# A minibinder on the ChrB C-terminal domain

The binder covers a patch of the ChrB C-terminal domain-containing protein that is built largely from loops, with helices alongside and a little strand. Charged side chains, exposed backbone and nonpolar groups all lie within its reach. The binder, 89 residues long, meets this surface with two helices, its third strand and its C-terminal loop.

Target sequence: MKWVTRERPKIDRIACPWLVMRFIDPAAEFLYVPRVEVMKVAEQTRAIPFDVPDVELGHHGDQCSFDAFIDKYQLNDPALLKLASIVRAADCNQLGLAPEAYGLLAISTGLSLNFANDHEMLGQGLIIYDALYAWCANMLAK

Starting binder: QNYTLEVDVKLSTDDKSAIHYANEDAKDYLEEKIAELGGSITLSQLLFDVRDLWQELVINFPGQNIEINVKFTSEDGVIEVHEKVKLPQ

Structure prediction before any mutation:
């Protein structure tokens, strides 16, 4: 299945593809396009748009796009829900709610600085989110 | 130019140089985003851009309490956005 969002990802636009590939669709294809082109590309390619204004899989109130994926696909994995609190804290201006959030924001910014190619950035970002998910699972087991 | 953009960034420091650069960076960022949209922006689009801007400011001005006030005025009316972050202490 194809998914489309704004180019130059940081937090949600890496976290959400990770969630899709690990929990929803392992064969997912991601398109990163200029933000004004997202809805047109979604229509032309039948891709599902995410993390842009006025879409189902976007920000709603205090919830970020990652939360919208969890709600739509009814995901209830406890480690994923813990990870979601970290992502929300970093992406939704709630840094005080999770000690990991500032670090995630800093690392995500560093990925953007290191990689001009968004798909290369995504490939490295998957490793980071796999590690953070494992961290969340370990904390819950304690 | 069909609009005016007023941007005010408050930091918890008294460093006038840091405050100046934060405000300059914030205005340049939002003007670039509005230009990408052809000089017209909706409330939901501006909120999205201000949240992205907030992430840049937190990284560039670490340890600061950051408040962002934005007023966009055009033929279609006035849009105001206020975002406030308080880092953990």
């Amino acid at each position: 299945m194809k998914w489309v969002t704004r180019e130059r990802p940081k937090i949600d636009r890496i976290a959400c593809p990770w969630l899709v590939m690990r929990f929803i669709d392992p064969a997912a294809e991601f398109l990163y396009v200029p933000r004004v082109e997202v809805m047109k590309v979604a229509e032309q390619t039948r891709a599902i748009p995410f993390d842009v204004p006025d879409v189902e899989l976007g920000h709603h109130g205090d919830q970020c796009s990652f939360d919208a994926f969890i709600d739509k696909y009814q995901l209830n994995d406890p480690a994923l829900l813990k990870l979601a609190s970290i992502v929300r804290a970093a992406d939704c201006n709630q840094l005080g709610l999770a000690p990991e959030a500032y670090g995630l924001l800093a690392i995500s910014t560093g990925l953007s600085l290191n990689f001009a190619n968004d798909h290369e950035m995504l490939g490295q970002g998957l490793i980071i989110y796999d590690a953070l998910y494992a961290w969340c699972a370990n904390m819950l087991a304690k | 130019q069909n609009y005016t953009l007023e941007v005010d960034v408050k930091l918890s420091t008294d460093d006038k140089s840091a405050i100046h650069y934060a405000n300059e960076d914030a205005k340049d960022y939002l003007e670039e985003k509005i230009a990408e949209l052809g000089g017209s922006i909706t409330l939901s689009q501006l909120l999205f851009d201000v949240r992205d801007l907030w992430q840049e400011l937190v990284i560039n001005f670490p340890g600061q309490n950051i408040e962002i006030n934005v007023k966009f005025t055009s033929e279609d009316g006035v849009i105001e956005v206020h975002e406030k972050v308080k880092l953990p202490q």

All structures and binding effects described here come from computation and are not experimental findings. Each mutant is compared with the baseline, the best design up to that point, and every mutation is in the binder.

## Helix 2 and its flanks

The first mutant carries P62->K. Binder P62 lies in the loop after helix 2 and only grazes target Y102. The mutant is predicted to bind far less avidly than the baseline and is dropped. No reliable bound arrangement emerges. So faint a contact hardly explains the loss; proline's restricted backbone may instead be shaping the loop.

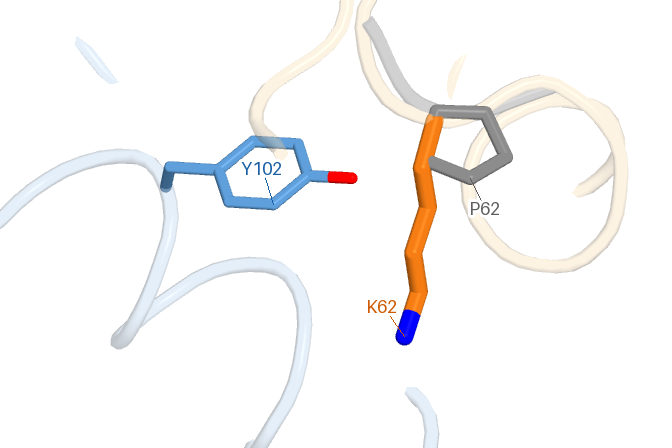
P62->K near target Y102, with the mutant laid onto the earlier pose; in the close-ups, old side chains are gray, new ones orange and target residues blue. Here and below, any dashes link polar atoms that lie close in one sampled model; the text follows the consensus of the predictions, so the two can differ.

The next mutant combines L37->A and D52->E. In helix 1, L37 rests against target R35, while D52 in helix 2 forms a salt bridge with target R6. Incorporating the pair is expected to reduce affinity, so neither is kept. The binder cannot be placed with confidence. Alanine offers less nonpolar surface, and glutamate holds the same charge farther from the backbone, but either change could be responsible.

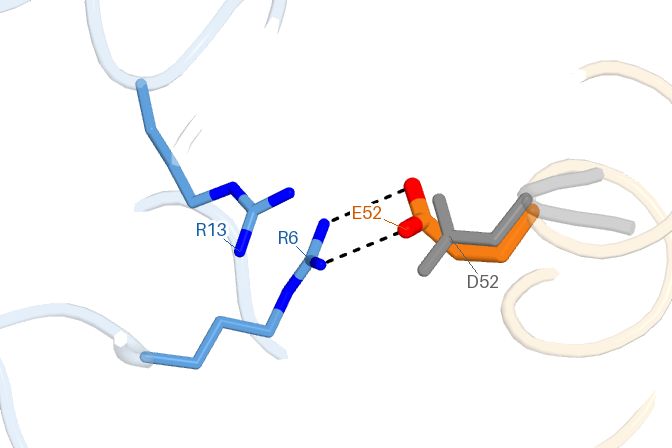
D52->E with target R6 and R13.

F48->Y adds a hydroxyl to a helix 2 ring that sits among target R6, D51, V52, P53 and H59. I'd call it a predicted winner for binding, and it enters the baseline. Tyrosine keeps all of that packing and adds hydrogen bonds to the backbone of target V52 and H59. The site apparently suits a ring with a polar tip, which can satisfy backbone groups that phenylalanine cannot.

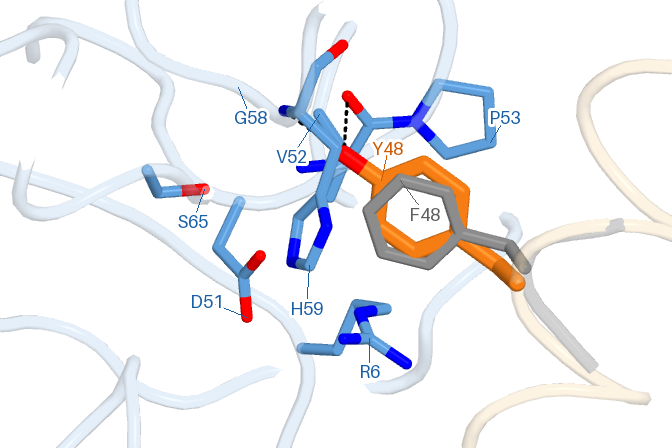
F48->Y among target R6, D51, V52, P53, G58, H59 and S65.

E56->K reverses the charge of a helix 2 residue that forms a salt bridge with target K10. This mutant should, by prediction, bind far less avidly than the baseline, and E56 stays. The modelled complex has no dependable geometry. Setting lysine opposite lysine probably turns an attraction into a repulsion.

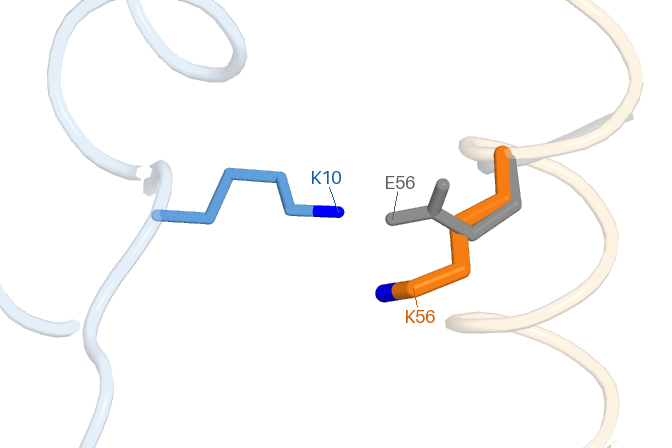
E56->K beside target K10, with the mutant superimposed on the earlier pose.

## Helix 1 and the contacts around target N93

K33->A shortens a helix 1 residue whose backbone hydrogen-bonds to target R35. Incorporating it is not expected to alter affinity appreciably, and the baseline retains lysine. Alanine makes the same hydrogen bond. A contact made through the main chain can evidently survive the loss of most of the side chain.

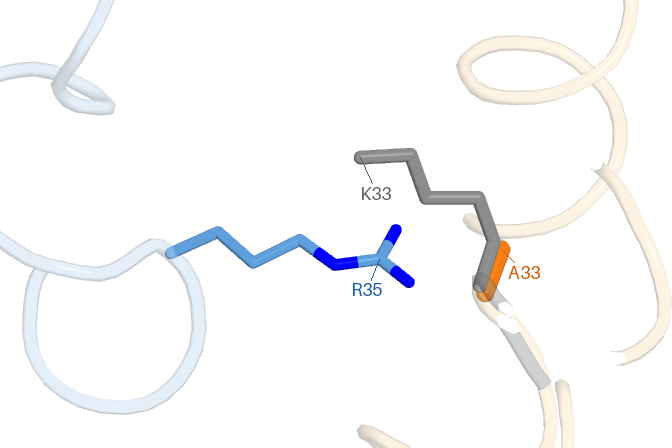
K33->A next to target R35.

W54->Q and K86->D arrive together. W54 in helix 2 lies against target N93 and L95, and K86 in the C-terminal loop brushes target L95 and G96. On the modelling, I'd call the pair a winner, and both are carried forward. Q54 packs against and hydrogen-bonds to target N93, while D86 makes a backbone-to-backbone hydrogen bond with target G96. Hydrogen bonds from binder Q55 to target D91 and from binder E83 to target N93 are lost. Less bulk at position 54 may let the loop settle closer, though neither mutation can be credited alone.

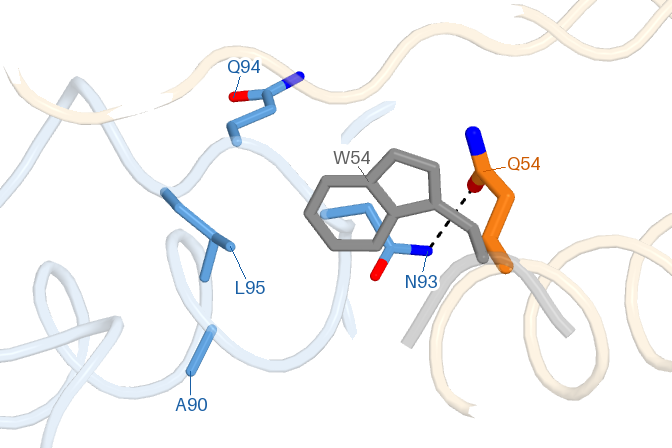
W54->Q with target A90, N93, Q94 and L95.

E36->Q removes the charge from a helix 1 residue that is salt-bridged to target R35. The mutant is predicted to bind about as avidly as the baseline, which keeps E36. Glutamine still hydrogen-bonds to the arginine. A neutral polar partner seems sufficient here, perhaps because binder D49 also supplies a negative charge to target R35.

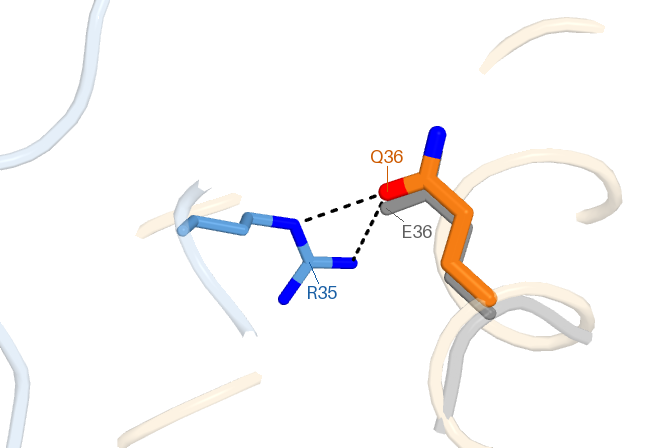
E36->Q beside target R35.

E36->R and L37->M change both that salt bridge and the neighboring leucine that leans on target R35. Incorporating them is computed to reduce affinity sharply, and both are discarded. No trustworthy complex results. Since a neutral residue is tolerated at position 36, repulsion between arginines is a plausible cause, but the more flexible methionine may contribute.

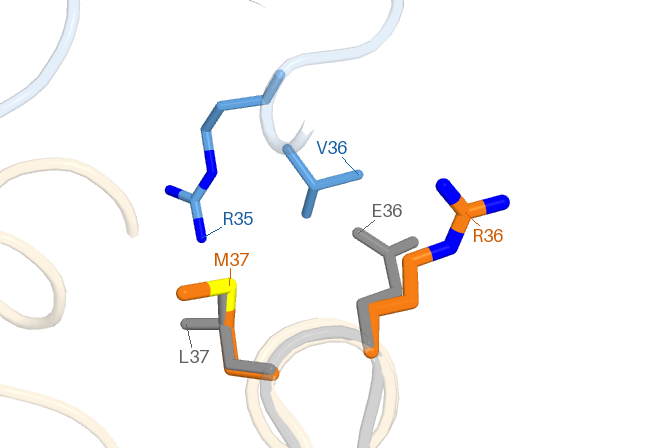
L37->M and E36->R near target R35 and V36.

## The middle of helix 2 and the binder's loops

R51->F replaces a helix 2 arginine that packs against target H59 and hydrogen-bonds both to it and to the backbone of target G61. I'd call this a predicted loser for binding, so R51 remains. F51 shows only a hydrogen bond from its backbone to target N93. The phenyl ring has no hydrogen-bond donors and does not recover the packing on the histidine, which suggests that arginine's reach and polar end are useful here.

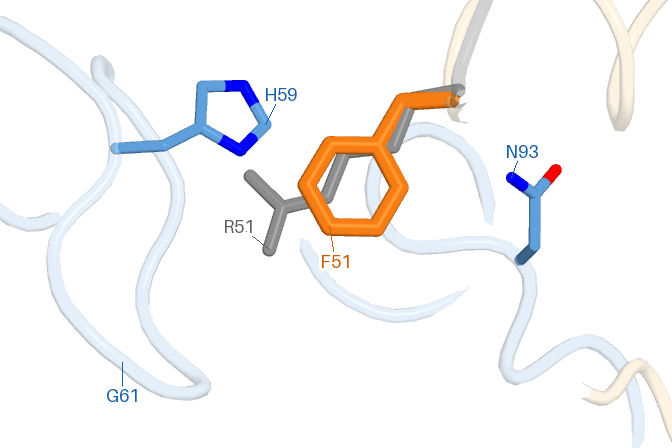
R51->F with target H59, G61 and N93.

Q54->G removes the helix 2 side chain that packs against and hydrogen-bonds to target N93. The mutant should bind more avidly than the baseline, according to the model, and takes its place. Glycine scarcely reaches the target, and binder V58 loses its packing on target L105. However, binder E83 regains its hydrogen bond to target N93, and binder D86 gains a backbone-to-backbone bond with the same residue. Although glycine usually destabilizes a helix, the space it leaves may let the binder's strand and loop engage the asparagine better.

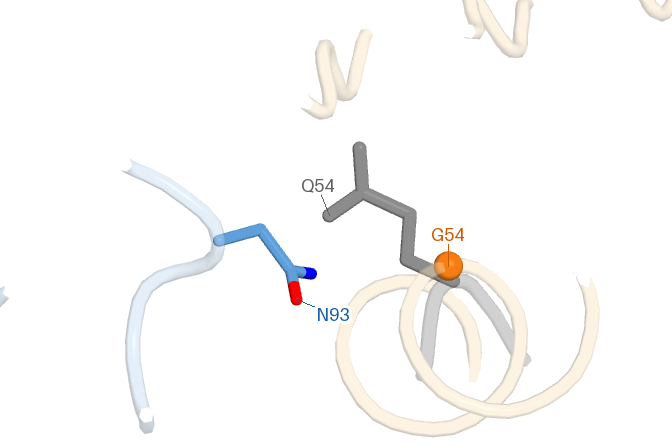
Q54->G beside target N93.

I41->P alters a residue in the loop between the helices that has no persistent contact with the target. Incorporating it is predicted to leave affinity essentially unchanged, and it is not adopted. Proline also stays clear of the target, although binder Q55 picks up a hydrogen bond to the backbone of target A90. The loop seems to tolerate the constraint, and the extra bond brings no evident benefit.

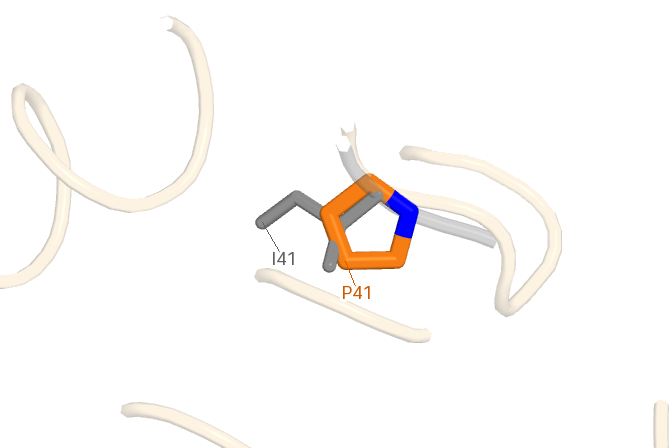
I41->P, with no target residue close enough to be drawn.

L87->I moves the branch point of a C-terminal loop side chain that only skims target L95, G96 and Y102. I'd call it a winner in the predictions, and it joins the baseline. Isoleucine packs against target Y102. The two isomers are equal in size and similarly nonpolar, so the gain probably comes from shape, with branching near the backbone presenting a better surface to the ring.

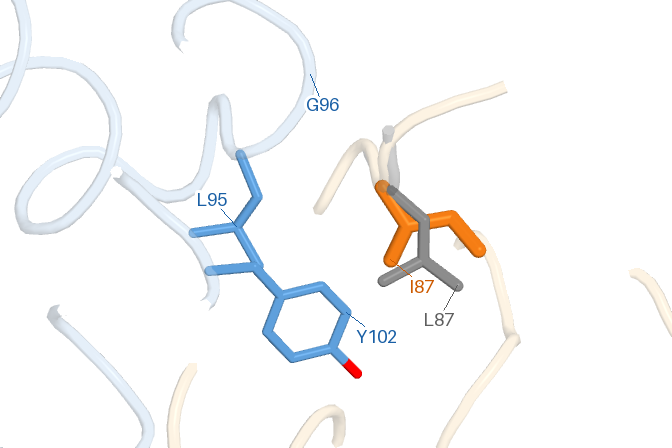
L87->I with target L95, G96 and Y102.

## Along the binding face of helix 2

I59->E puts a carboxylate at the end of helix 2, where isoleucine lies against target L105 and T109. The mutant is expected to bind far less avidly than the baseline and is set aside. Its position on the target becomes uncertain. Covering a charge with this largely nonpolar patch would strip away its water without supplying a countercharge, a likely reason for the loss.

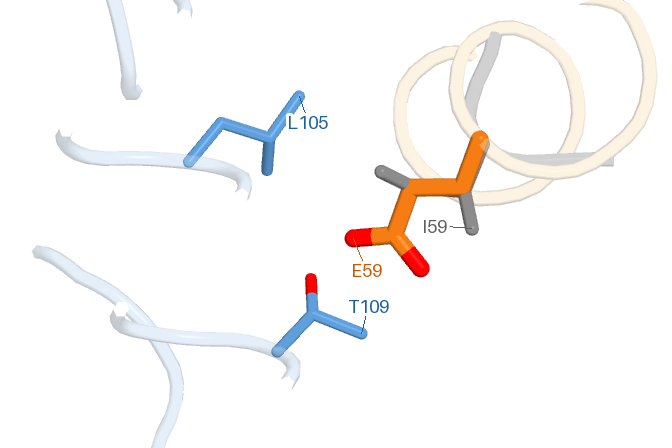
I59->E against target L105 and T109, with the mutant laid onto the earlier pose.

G54->Y restores an aromatic side chain where glycine makes only glancing contact with target N93. Incorporating it is predicted to reduce affinity greatly, so glycine stays. Tyrosine packs against target N93, and binder V85 gains contact with target L95. Meanwhile, binder D86 loses its backbone bonds to target N93 and L95, and binder I59 loses its packing on target L105. Together with the tryptophan and glutamine versions, this suggests that bulk at position 54 obstructs more valuable contacts nearby.

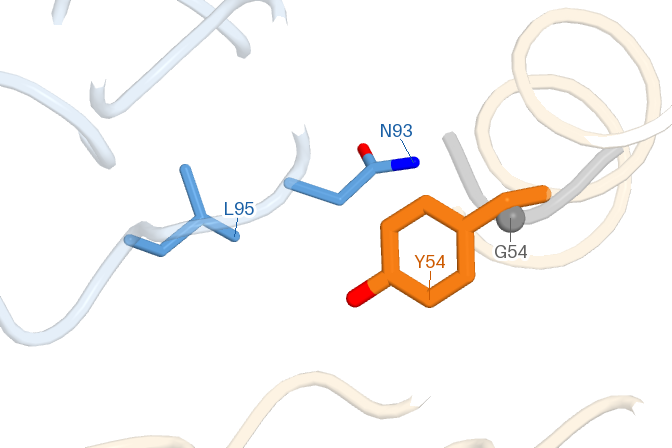
G54->Y with target N93 and L95.

S44->G removes a hydroxyl near the start of helix 2 that hydrogen-bonds to target D54. I'd call it a loser for predicted binding, and serine is retained. Glycine makes only faint contact with target P53, while the backbone of binder V58 gains a hydrogen bond to target Y102. That apparently fails to compensate for the lost bond to the aspartate, and glycine may also loosen the helix.

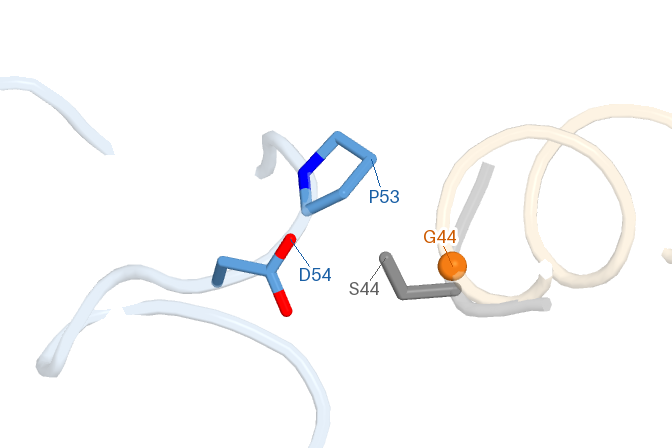
S44->G near target P53 and D54.

Q55->D shortens and charges a helix 2 residue that hydrogen-bonds to the backbone of target D91. By the model's estimate, the mutant should bind far less avidly than the baseline, which is left unchanged. No convincing binding mode is found. Aspartate lacks glutamine's reach and its amide donor, and it probably brings negative charge too close to the acidic target D91.

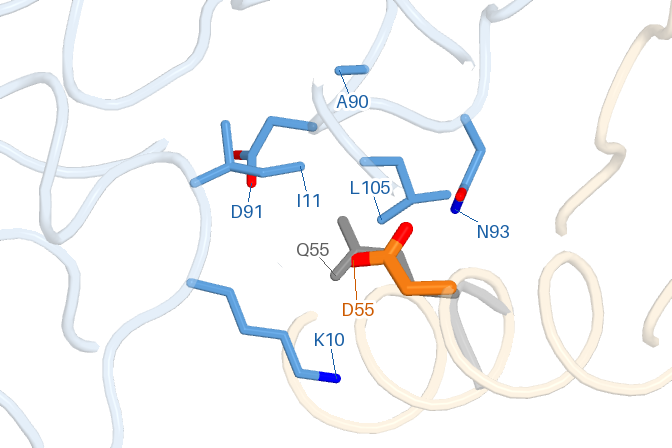
Q55->D among target K10, I11, A90, D91, N93 and L105.

Y48->F takes away the hydroxyl of the tyrosine that packs among target R6, D51, V52, P53 and H59 and bonds to the backbone of target V52 and H59. Incorporating it is computed to reduce affinity steeply, and tyrosine is kept. Phenylalanine preserves the packing but loses the hydrogen bonds. The hydroxyl is thus favored in two different backgrounds, which supports the inference that those bonds account for its advantage.

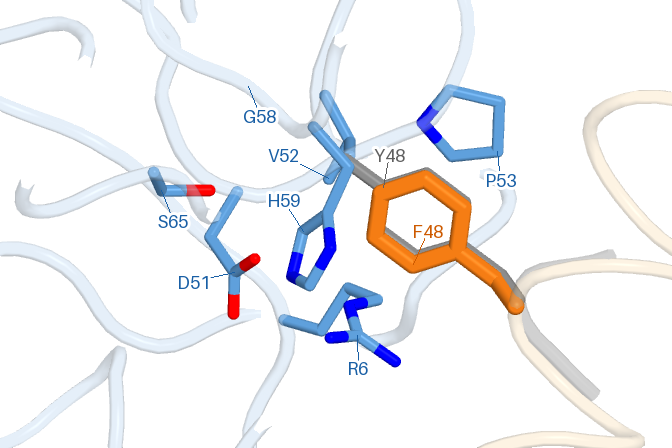
Y48->F among target R6, D51, V52, P53, G58, H59 and S65.

D49->L and V58->L both fall in helix 2, where D49 forms a salt bridge with target R35 and V58 rests on target L95. I'd call the combination a heavy loser in the predictions, and neither mutation is kept. The model cannot settle on a bound structure. Leucine at position 49 forfeits the charge pair, and at position 58 it may crowd the target, but the two effects cannot be separated.

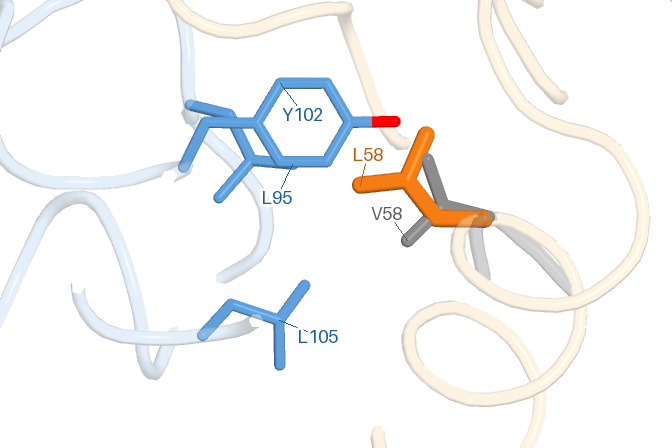
V58->L near target L95, Y102 and L105, with the mutant superimposed on the earlier pose.

## The assembled interface

The best design overall is the baseline established by L87->I. It differs from the start by F48->Y, W54->G (by way of glutamine), K86->D and L87->I. It is predicted to bind far better than the starting binder, and its interface is modelled with confidence.

Final binder: QNYTLEVDVKLSTDDKSAIHYANEDAKDYLEEKIAELGGSITLSQLLYDVRDLGQELVINFPGQNIEINVKFTSEDGVIEVHEKVDIPQ

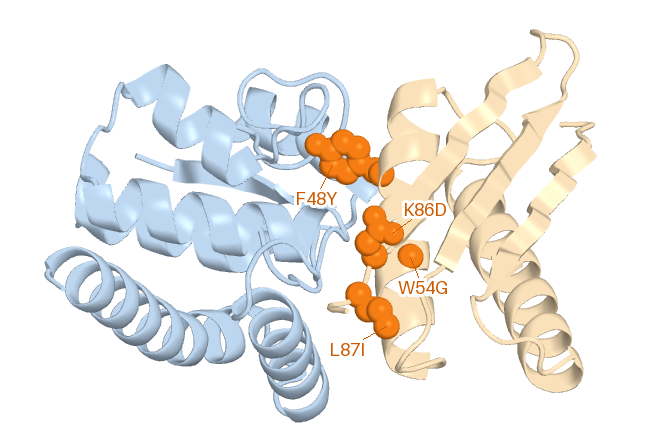
The whole final complex, with the target pale blue, the binder pale orange and the side chains that differ from the start as orange spheres.

## What the target asks of a binder

The predictions favor an interface carried by helix 2. At binder position 48 they favor tyrosine, whose ring packs while its hydroxyl reaches the backbone of target V52 and H59. Around it, they favor hydrogen-bonding side chains: S44 for target D54, R51 for target H59 and Q55 for the backbone of target D91. Binder E56 supplies an acid for target K10. D52 and D49 do the same for target R6 and R35, although their individual worth is untested.

Toward the other end of the site, the predictions favor branched nonpolar residues, with I59 on target L105 and T109 and I87 on target Y102, while V58 covers target L95. They also favor glycine at position 54, which seems to leave room for the backbone of binder D86 to pair with target N93, L95 and G96. Positions 33 and 41 tolerate the changes tried, and position 36 accepts a neutral amide.

The changes to avoid, on these predictions, are bulk at binder position 54, positive charge facing target K10 and probably R35, acids at binder positions 55 and 59, loss of the polar groups at 44, 48 and 51, and lysine in place of P62.